# Designing a minibinder against a cytochrome c domain

The target is a cytochrome c domain-containing protein from Zetaproteobacteria.

Target sequence: MKKMMQLGLVISTVLMGATVTYANDAAEGIDAAKLFKKKCAMCHAIDKNKTGPAVKGMNSDSEALRSAITNGQNRMPKFGEKFSAEEIDALVLYIQAQK

Starting binder: QSEEDVLDNLDAAIDIAEHVIKDKDEFRRFRRAIKRLRRRIKRAAARGFGMKDLVRIVRDNARRSNLSDDERWIFDLMLDYLEDL

Predicted complex (target, then binder):
């Protein structure tokens, strides 16, 4: 089977060194899209509002996103004790990439 | 795949329940019920049941259960998502 080239594709050239490794190294071993599907997609679609807001309509500030995922909001569960800091950062970057 | 999607959905429901069901005893009973449903889904998948049948098992479980308002809301989220896949 042809390997999904997702790893190679996500290493595009954003900021030489740091951002080239951005999707791969900051979240090495973390498939943020799969994690989003497993834990977030029940309530969040990319381009339409559901139980929660569409990803494209979210506040894209990194600290706001990190805080919401870590601490929860209203009916959204907290994930600070369930996800590593690296997994949360990978989700923040994934969400920002969908805008 | 069908089994993985349904099992992930059940696991996510436990995370939501832990947050929205404030009575700890109610949450523990709900979690236990979801874990039983999870085992039933795994057995059905091992017998070759496809997505339609797995979702029917989840729906039938919700219908037969005496659910609180929070638990019913969680099952509605689960089924809305699964039926949209």
């Amino acid at each position: 089977m042809k390997k999904m080239m997702q790893l190679g594709l996500v290493i595009s050239t954003v900021l030489m060194g740091a951002t080239v490794t951005y999707a791969n190294d900051a979240a090495e071993g973390i498939d943020a899209a799969k994690l989003f599907k497993k834990k977030c997609a029940m309530c969040h679609a990319i381009d339409k509002n559901k139980t929660g807001p569409a990803v494209k309509g979210m506040n894209s500030d990194s600290e706001a996103l990190r805080s919401a995922i870590t601490n929860g909001q209203n009916r959204m569960p907290k994930f600070g004790e369930k996800f590593s800091a690296e997994e949360i950062d990978a989700l923040v970057l994934y969400i920002q990439a969908q805008k | 795949q069908s089994e993985e999607d349904v099992l992930d959905n059940l696991d996510a429901a436990i995370d939501i329940a832990e947050h929205v069901i404030k009575d700890k005893d109610e949450f523990r009973r709900f979690r236990r019920a979801i874990k039983r449903l999870r085992r039933r889904i795994k057995r059905a998948a091992a017998r070759g049941f496809g997505m339609k049948d797995l979702v029917r098992i989840v729906r039938d479980n919700a219908r037969r259960s005496n659910l609180s308002d929070d638990e019913r809301w969680i099952f509605d989220l689960m089924l809305d998502y699964l039926e949209d896949l």

Every structure and binding outcome described here is a computational prediction, not a measurement.

1. Assume D5W is introduced in the starting binder, our first baseline. D5, in helix 1, forms a salt bridge with the target's K37. Is binding predicted to drop? Yes, sharply. Tryptophan still rests against K37, but a neutral ring probably makes a poor substitute for a negative charge beside this lysine.

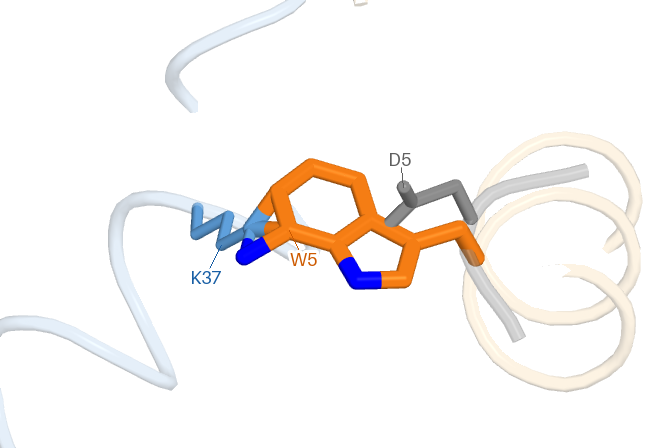
D5W beside the target's K37, with the old side chain in gray, the new one in orange and the target in blue. Here and below, any dashes link polar atoms that lie close in one sampled model; the description keeps to bonds found in a majority of the models.

2. The binder's Y81, in helix 4, lies against the target's A41 and M42. Is predicted binding worse or better with Y81G? Much worse. Glycine keeps no lasting contact with the target. Removing the ring likely uncovers a hydrophobic patch, and glycine may also loosen the helix.

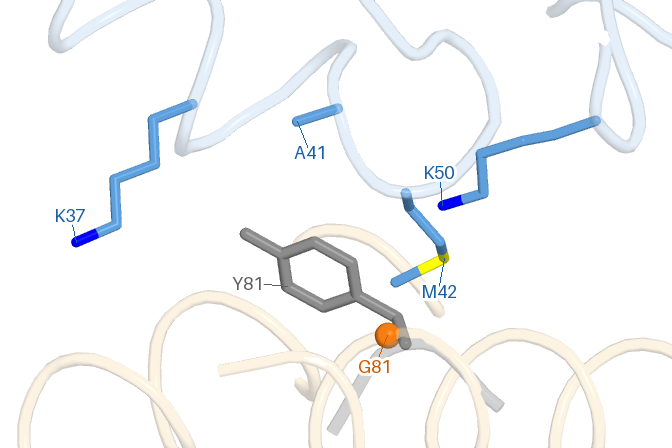
Y81G with the target's K37, A41, M42 and K50.

3. In binder helix 1, D8 leans on the target's K38, while A12 only grazes K38 and M42. True or false: compared with the baseline, D8Q/A12S changes predicted binding very little. False; it deteriorates badly. Q8 still touches K38, and S12 hydrogen bonds to that residue's backbone. But the binder loses the salt bridge from E4 to K34, the hydrogen bond from H19 to M76 and the contact from V20 to R75. The helix may sit differently, though neither replacement can be singled out.

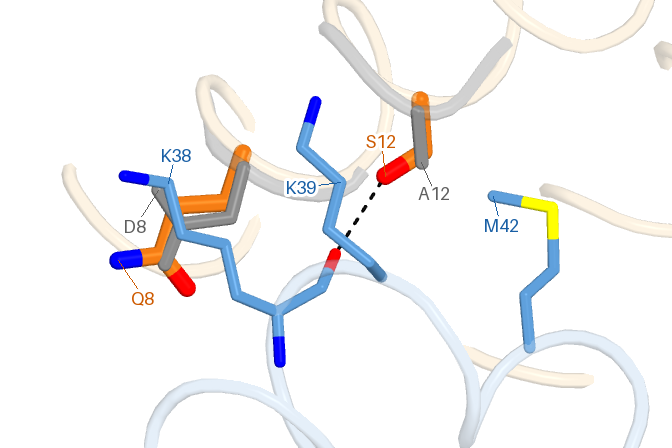
D8Q/A12S with the target's K38, K39 and M42.

4. The binder's L77, in helix 4, touches the target's M42 and T51. Is L77I predicted to be a gain-of-affinity replacement? Yes, modelled affinity improves, and this becomes the baseline. Isoleucine keeps both partners, and the binder's A12 and I16 now also settle against M42. Branching closer to the backbone may let the two helices fit more snugly around that methionine.

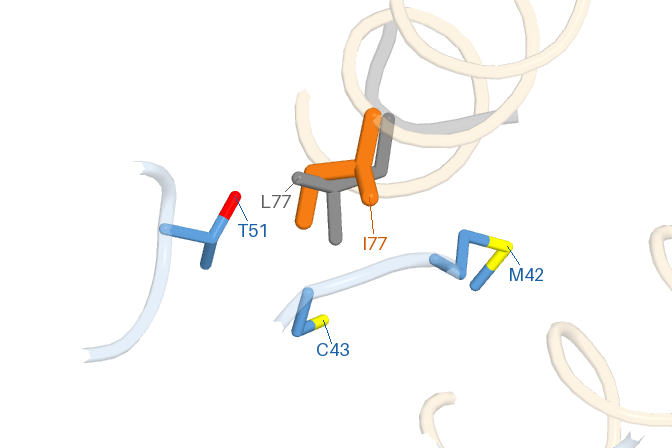
L77I with the target's M42, C43 and T51.

5. Assume I77M is introduced, replacing the isoleucine that meets the target's M42 and T51. Is binding predicted to drop? Yes, steeply. Methionine keeps both contacts and reaches the target's C43, but the binder's A12 loses its hold on M42. Shape seems to matter more than reach here, with a long, flexible chain fitting less well than a compact one.

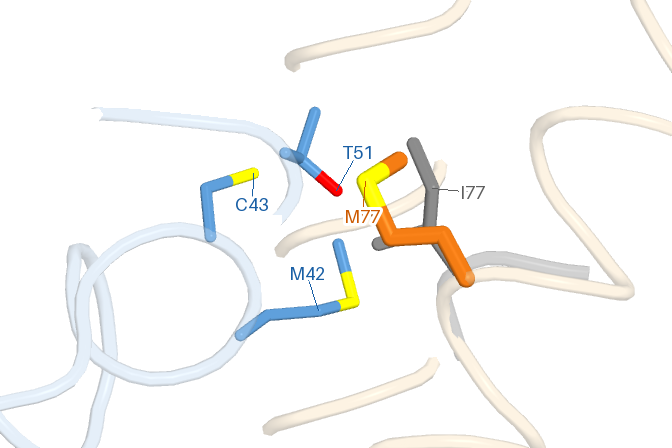
I77M with the target's M42, C43 and T51.

6. In binder helix 1, D8 rests on the target's K38 and N9 just brushes M42. Is predicted binding worse or better with D8W/N9I? Far worse. The binder can no longer be placed reliably on the target, so there are no contacts to explain why. Both polar side chains become hydrophobic, and this trial cannot separate their effects.

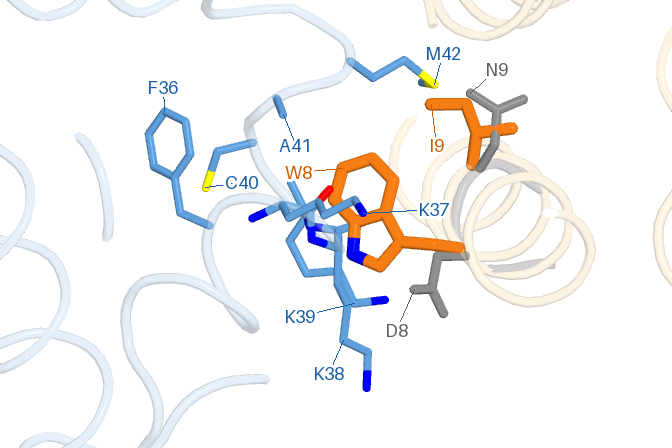
D8W/N9I laid onto the earlier design's pose, near the target's K37, K38 and M42.

7. The binder's E4, in helix 1, pairs with the target's K34, and Y81 covers A41 and M42. True or false: E4L/Y81F changes predicted binding very little. False; it deteriorates. L4 makes no persistent contact, while F81 keeps both of the tyrosine's partners. The cost could come from the lost charge, the exposed leucine or the missing hydroxyl.

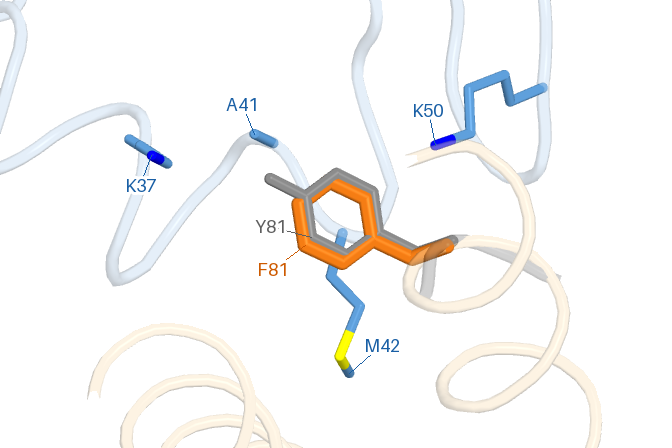
Y81F with the target's K37, A41, M42 and K50.

8. Further along binder helix 1, D15 forms salt bridges with the target's K39 and K82, and E18 forms another with K82. Is D15P/E18R predicted to gain affinity? No, modelled affinity falls. P15 touches the target's P77 and F79, R18 finds no stable partner, and the binder's V20 leaves R75. The lost salt bridges, a proline within a helix and a positive charge near lysines are all plausible causes.

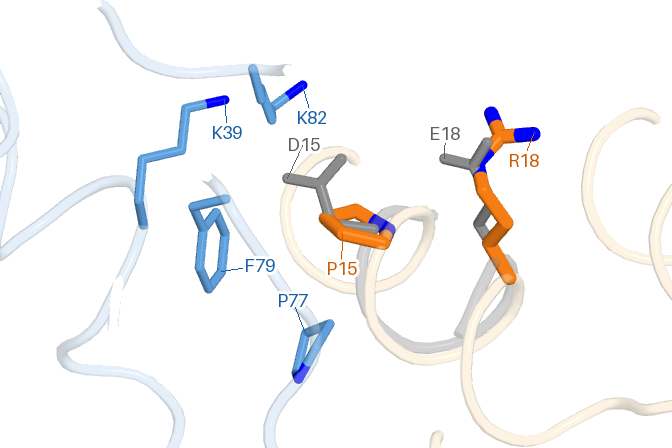
D15P/E18R with the target's K39, P77, F79 and K82.

9. Assume D15Y is introduced alone, replacing the aspartate that bridges the target's K39 and K82. Is binding predicted to drop? Yes. Tyrosine lies against the target's P77, F79 and K82 and hydrogen bonds to the backbone of K78. However, the salt bridges go, and the binder's I16, H19 and V20 lose contact with P77, M76 and R75, respectively. The ring's new contacts apparently cannot make up for the missing charge and the disturbed neighbors.

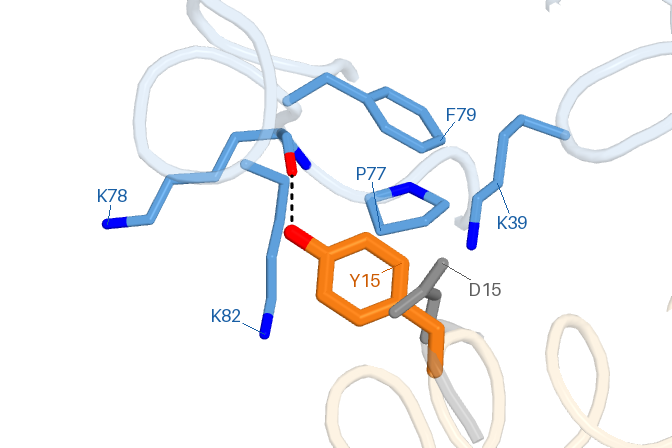
D15Y with the target's K39, P77, K78, F79 and K82.

10. In binder helix 1, I16 touches the target's M42 and P77. H19 lies along the target loop at R75, M76 and P77, hydrogen bonding to the backbone of N74 and M76. Is predicted binding worse or better with I16V/H19A? Better, and the pair enters the baseline. V16 keeps only P77, A19 merely skims the loop, and the binder's D15 gains a contact with P77. Smaller side chains may let the helix settle more comfortably, though neither is tested alone.

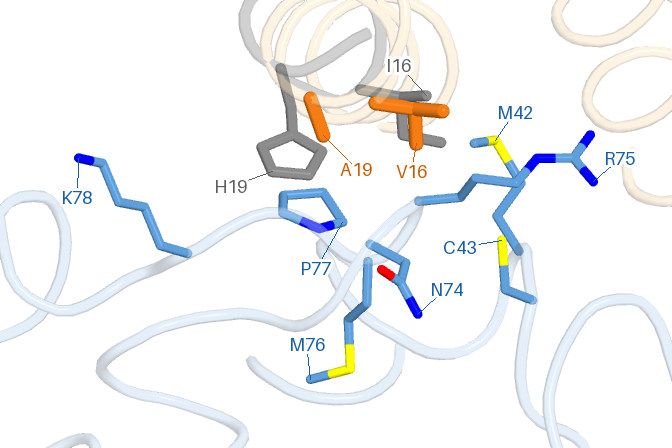
I16V/H19A with the target's M42 and its loop from N74 to P77.

11. The binder's D5 pairs with the target's K37, and A19 lightly touches the loop from N74 to P77. True or false: D5M/A19H changes predicted binding very little. False; it deteriorates. Histidine recovers its hydrogen bonds and loop contacts, and the binder's D84 gains a salt bridge with the target's K48. Yet M5 has no lasting partner, and D15 loses its contact with P77. The result fits trial 1's hint that position 5 needs its charge, but the histidine could contribute too.

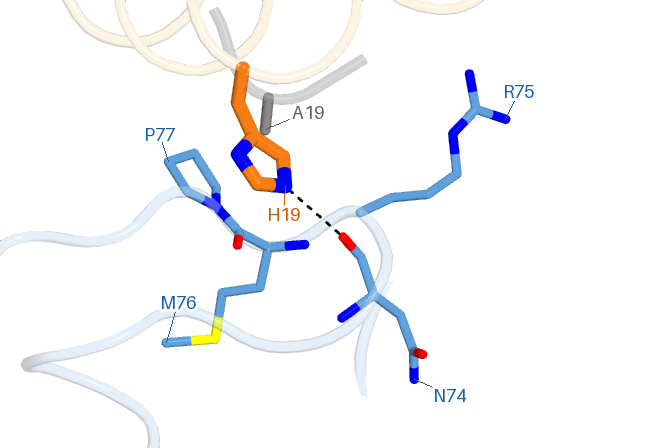
A19H with the target's N74, R75, M76 and P77.

12. The binder's K24, in helix 2, has no regular contact with the target. Is K24P predicted to gain affinity? No, modelled affinity is essentially unchanged, and the baseline keeps its lysine. Proline makes no contact either, and is probably tolerated because this position lies away from the interface.

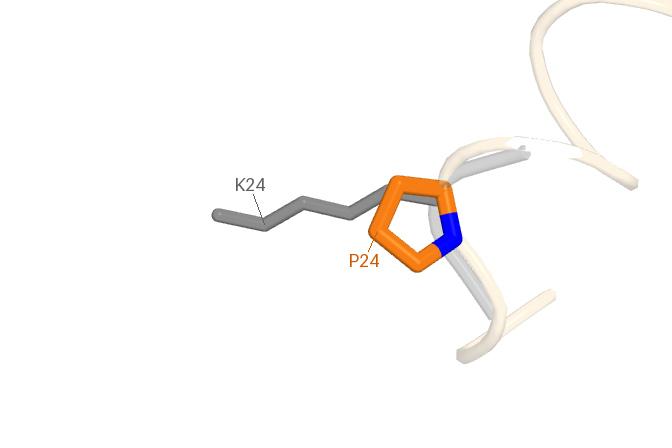
K24P, with no target residue close enough to be drawn.

13. Assume N9Q/D80R is introduced. The binder's N9 only grazes the target's M42, and D80, in helix 4, has no consistent partner. Is binding predicted to drop? No, it is predicted to rise, and both replacements join the baseline. Q9 hydrogen bonds to the backbone of the target's K37 and K38 and lies against M42, which the binder's A12 now touches less. R80 stays out of contact. Glutamine's extra reach is a likely explanation, but an indirect effect of R80 cannot be excluded.

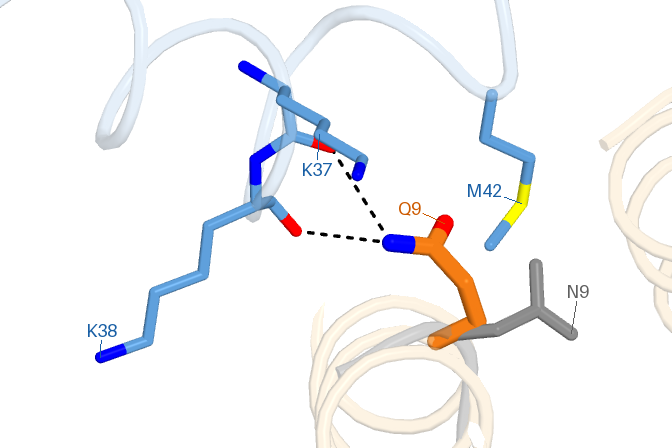
N9Q with the target's K37, K38 and M42.

14. The binder's A12 sits just within reach of the target's K38, K39 and M42, while W73, in helix 4, rests against T51 and R75. Is predicted binding worse or better with A12K/W73F? Much worse. No trustworthy bound arrangement emerges, so the contacts offer no explanation. A long, positive side chain could crowd and repel the target's lysines, and the smaller ring could cover T51 and R75 less well.

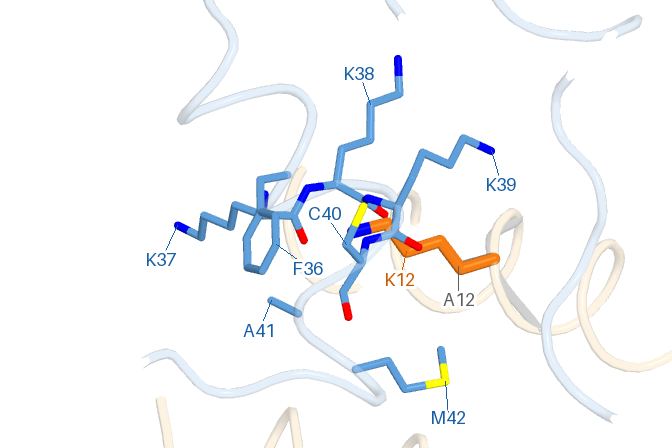
A12K laid onto the earlier design's pose, near the target's K38, K39 and M42.

15. The binder's D15 bridges the target's K39 and K82 and touches P77, while I77 meets M42 and T51. True or false: D15M/I77F changes predicted binding very little. False; it deteriorates severely, and the binder's placement becomes uncertain. Removing this charge and reshaping position 77 both echo earlier setbacks, so either or both may be responsible.

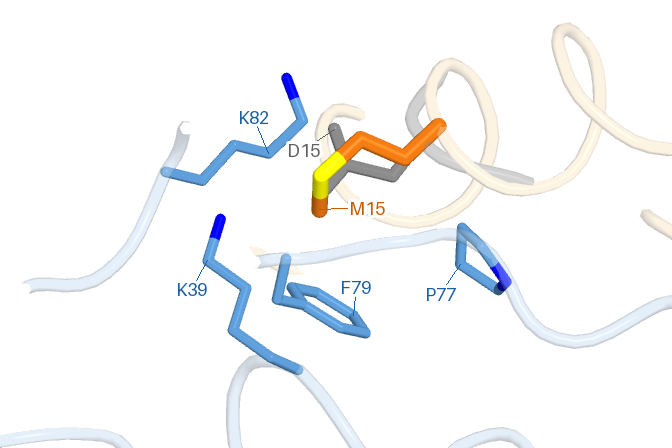
D15M with the target's K39, P77, F79 and K82.

16. The binder's D8 still leans on the target's K38. Is D8W alone predicted to gain affinity? No, modelled affinity stays about level, and the baseline keeps D8. Tryptophan spreads across the target's K34, K37 and K38. This may offset the loss of E4's salt bridge and of Q9's hydrogen bond to K38 and contact with M42. It also casts suspicion on N9I, or the combination, in trial 6, although the baseline has since changed.

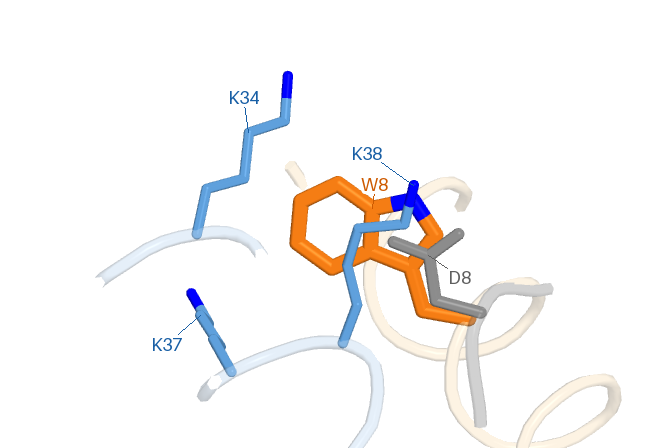
D8W with the target's K34, K37 and K38.

17. Assume E4N is introduced, replacing the glutamate paired with the target's K34. Is binding predicted to drop? No, it is predicted to stay about level, and the baseline stands. N4 makes no lasting contact, while a salt bridge appears between the binder's D70 and the target's R75. The K34 pairing seems dispensable, or else the new bridge compensates, so its loss alone may not explain trial 7.

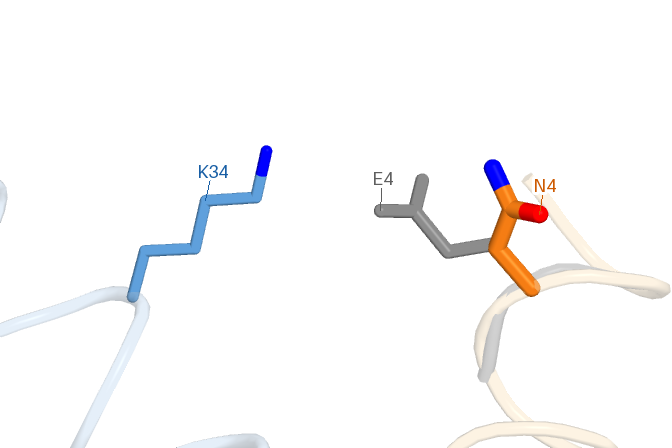
E4N beside the target's K34.

The best design overall comes from trial 13 and carries N9Q/I16V/H19A/L77I/D80R. It is predicted to bind far better than the starting binder, with a confidently modelled interface.

Final binder: QSEEDVLDQLDAAIDVAEAVIKDKDEFRRFRRAIKRLRRRIKRAAARGFGMKDLVRIVRDNARRSNLSDDERWIFDIMLRYLEDL

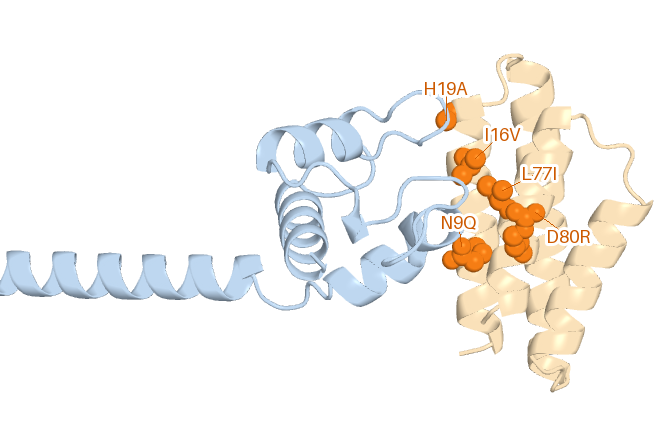
The final complex, with the target in pale blue, the binder in pale orange and the side chains that differ from the start as orange spheres.

So what does this target want? The predictions favor a close hydrophobic fit around its M42, supplied largely by binder helix 4. That means isoleucine at 77 over leucine or methionine, and a ring at 81, with tyrosine the safest choice. The binder's M78 also touches M42, and W73 covers the target's T51 and R75, though neither is tested alone.

Along binder helix 1, the predictions favor acidic side chains facing the target's lysines, especially D5 for K37 and D15 for K39 and K82, with E18 also reaching K82. They favor glutamine at 9, where it reaches the target's backbone, alanine at 12, and the small V16 and A19 beside the target loop that V20 also touches, although that evidence comes from paired replacements. Positions 4, 8 and 24 each tolerate at least one alternative.

The predictions argue against trading the charges at 5 and 15 for hydrophobic bulk, stripping the ring from 81, or putting longer or larger side chains at 12 and 77. Above all, they favor fit over added contacts: several variants make new contacts with the target and are still predicted to bind worse.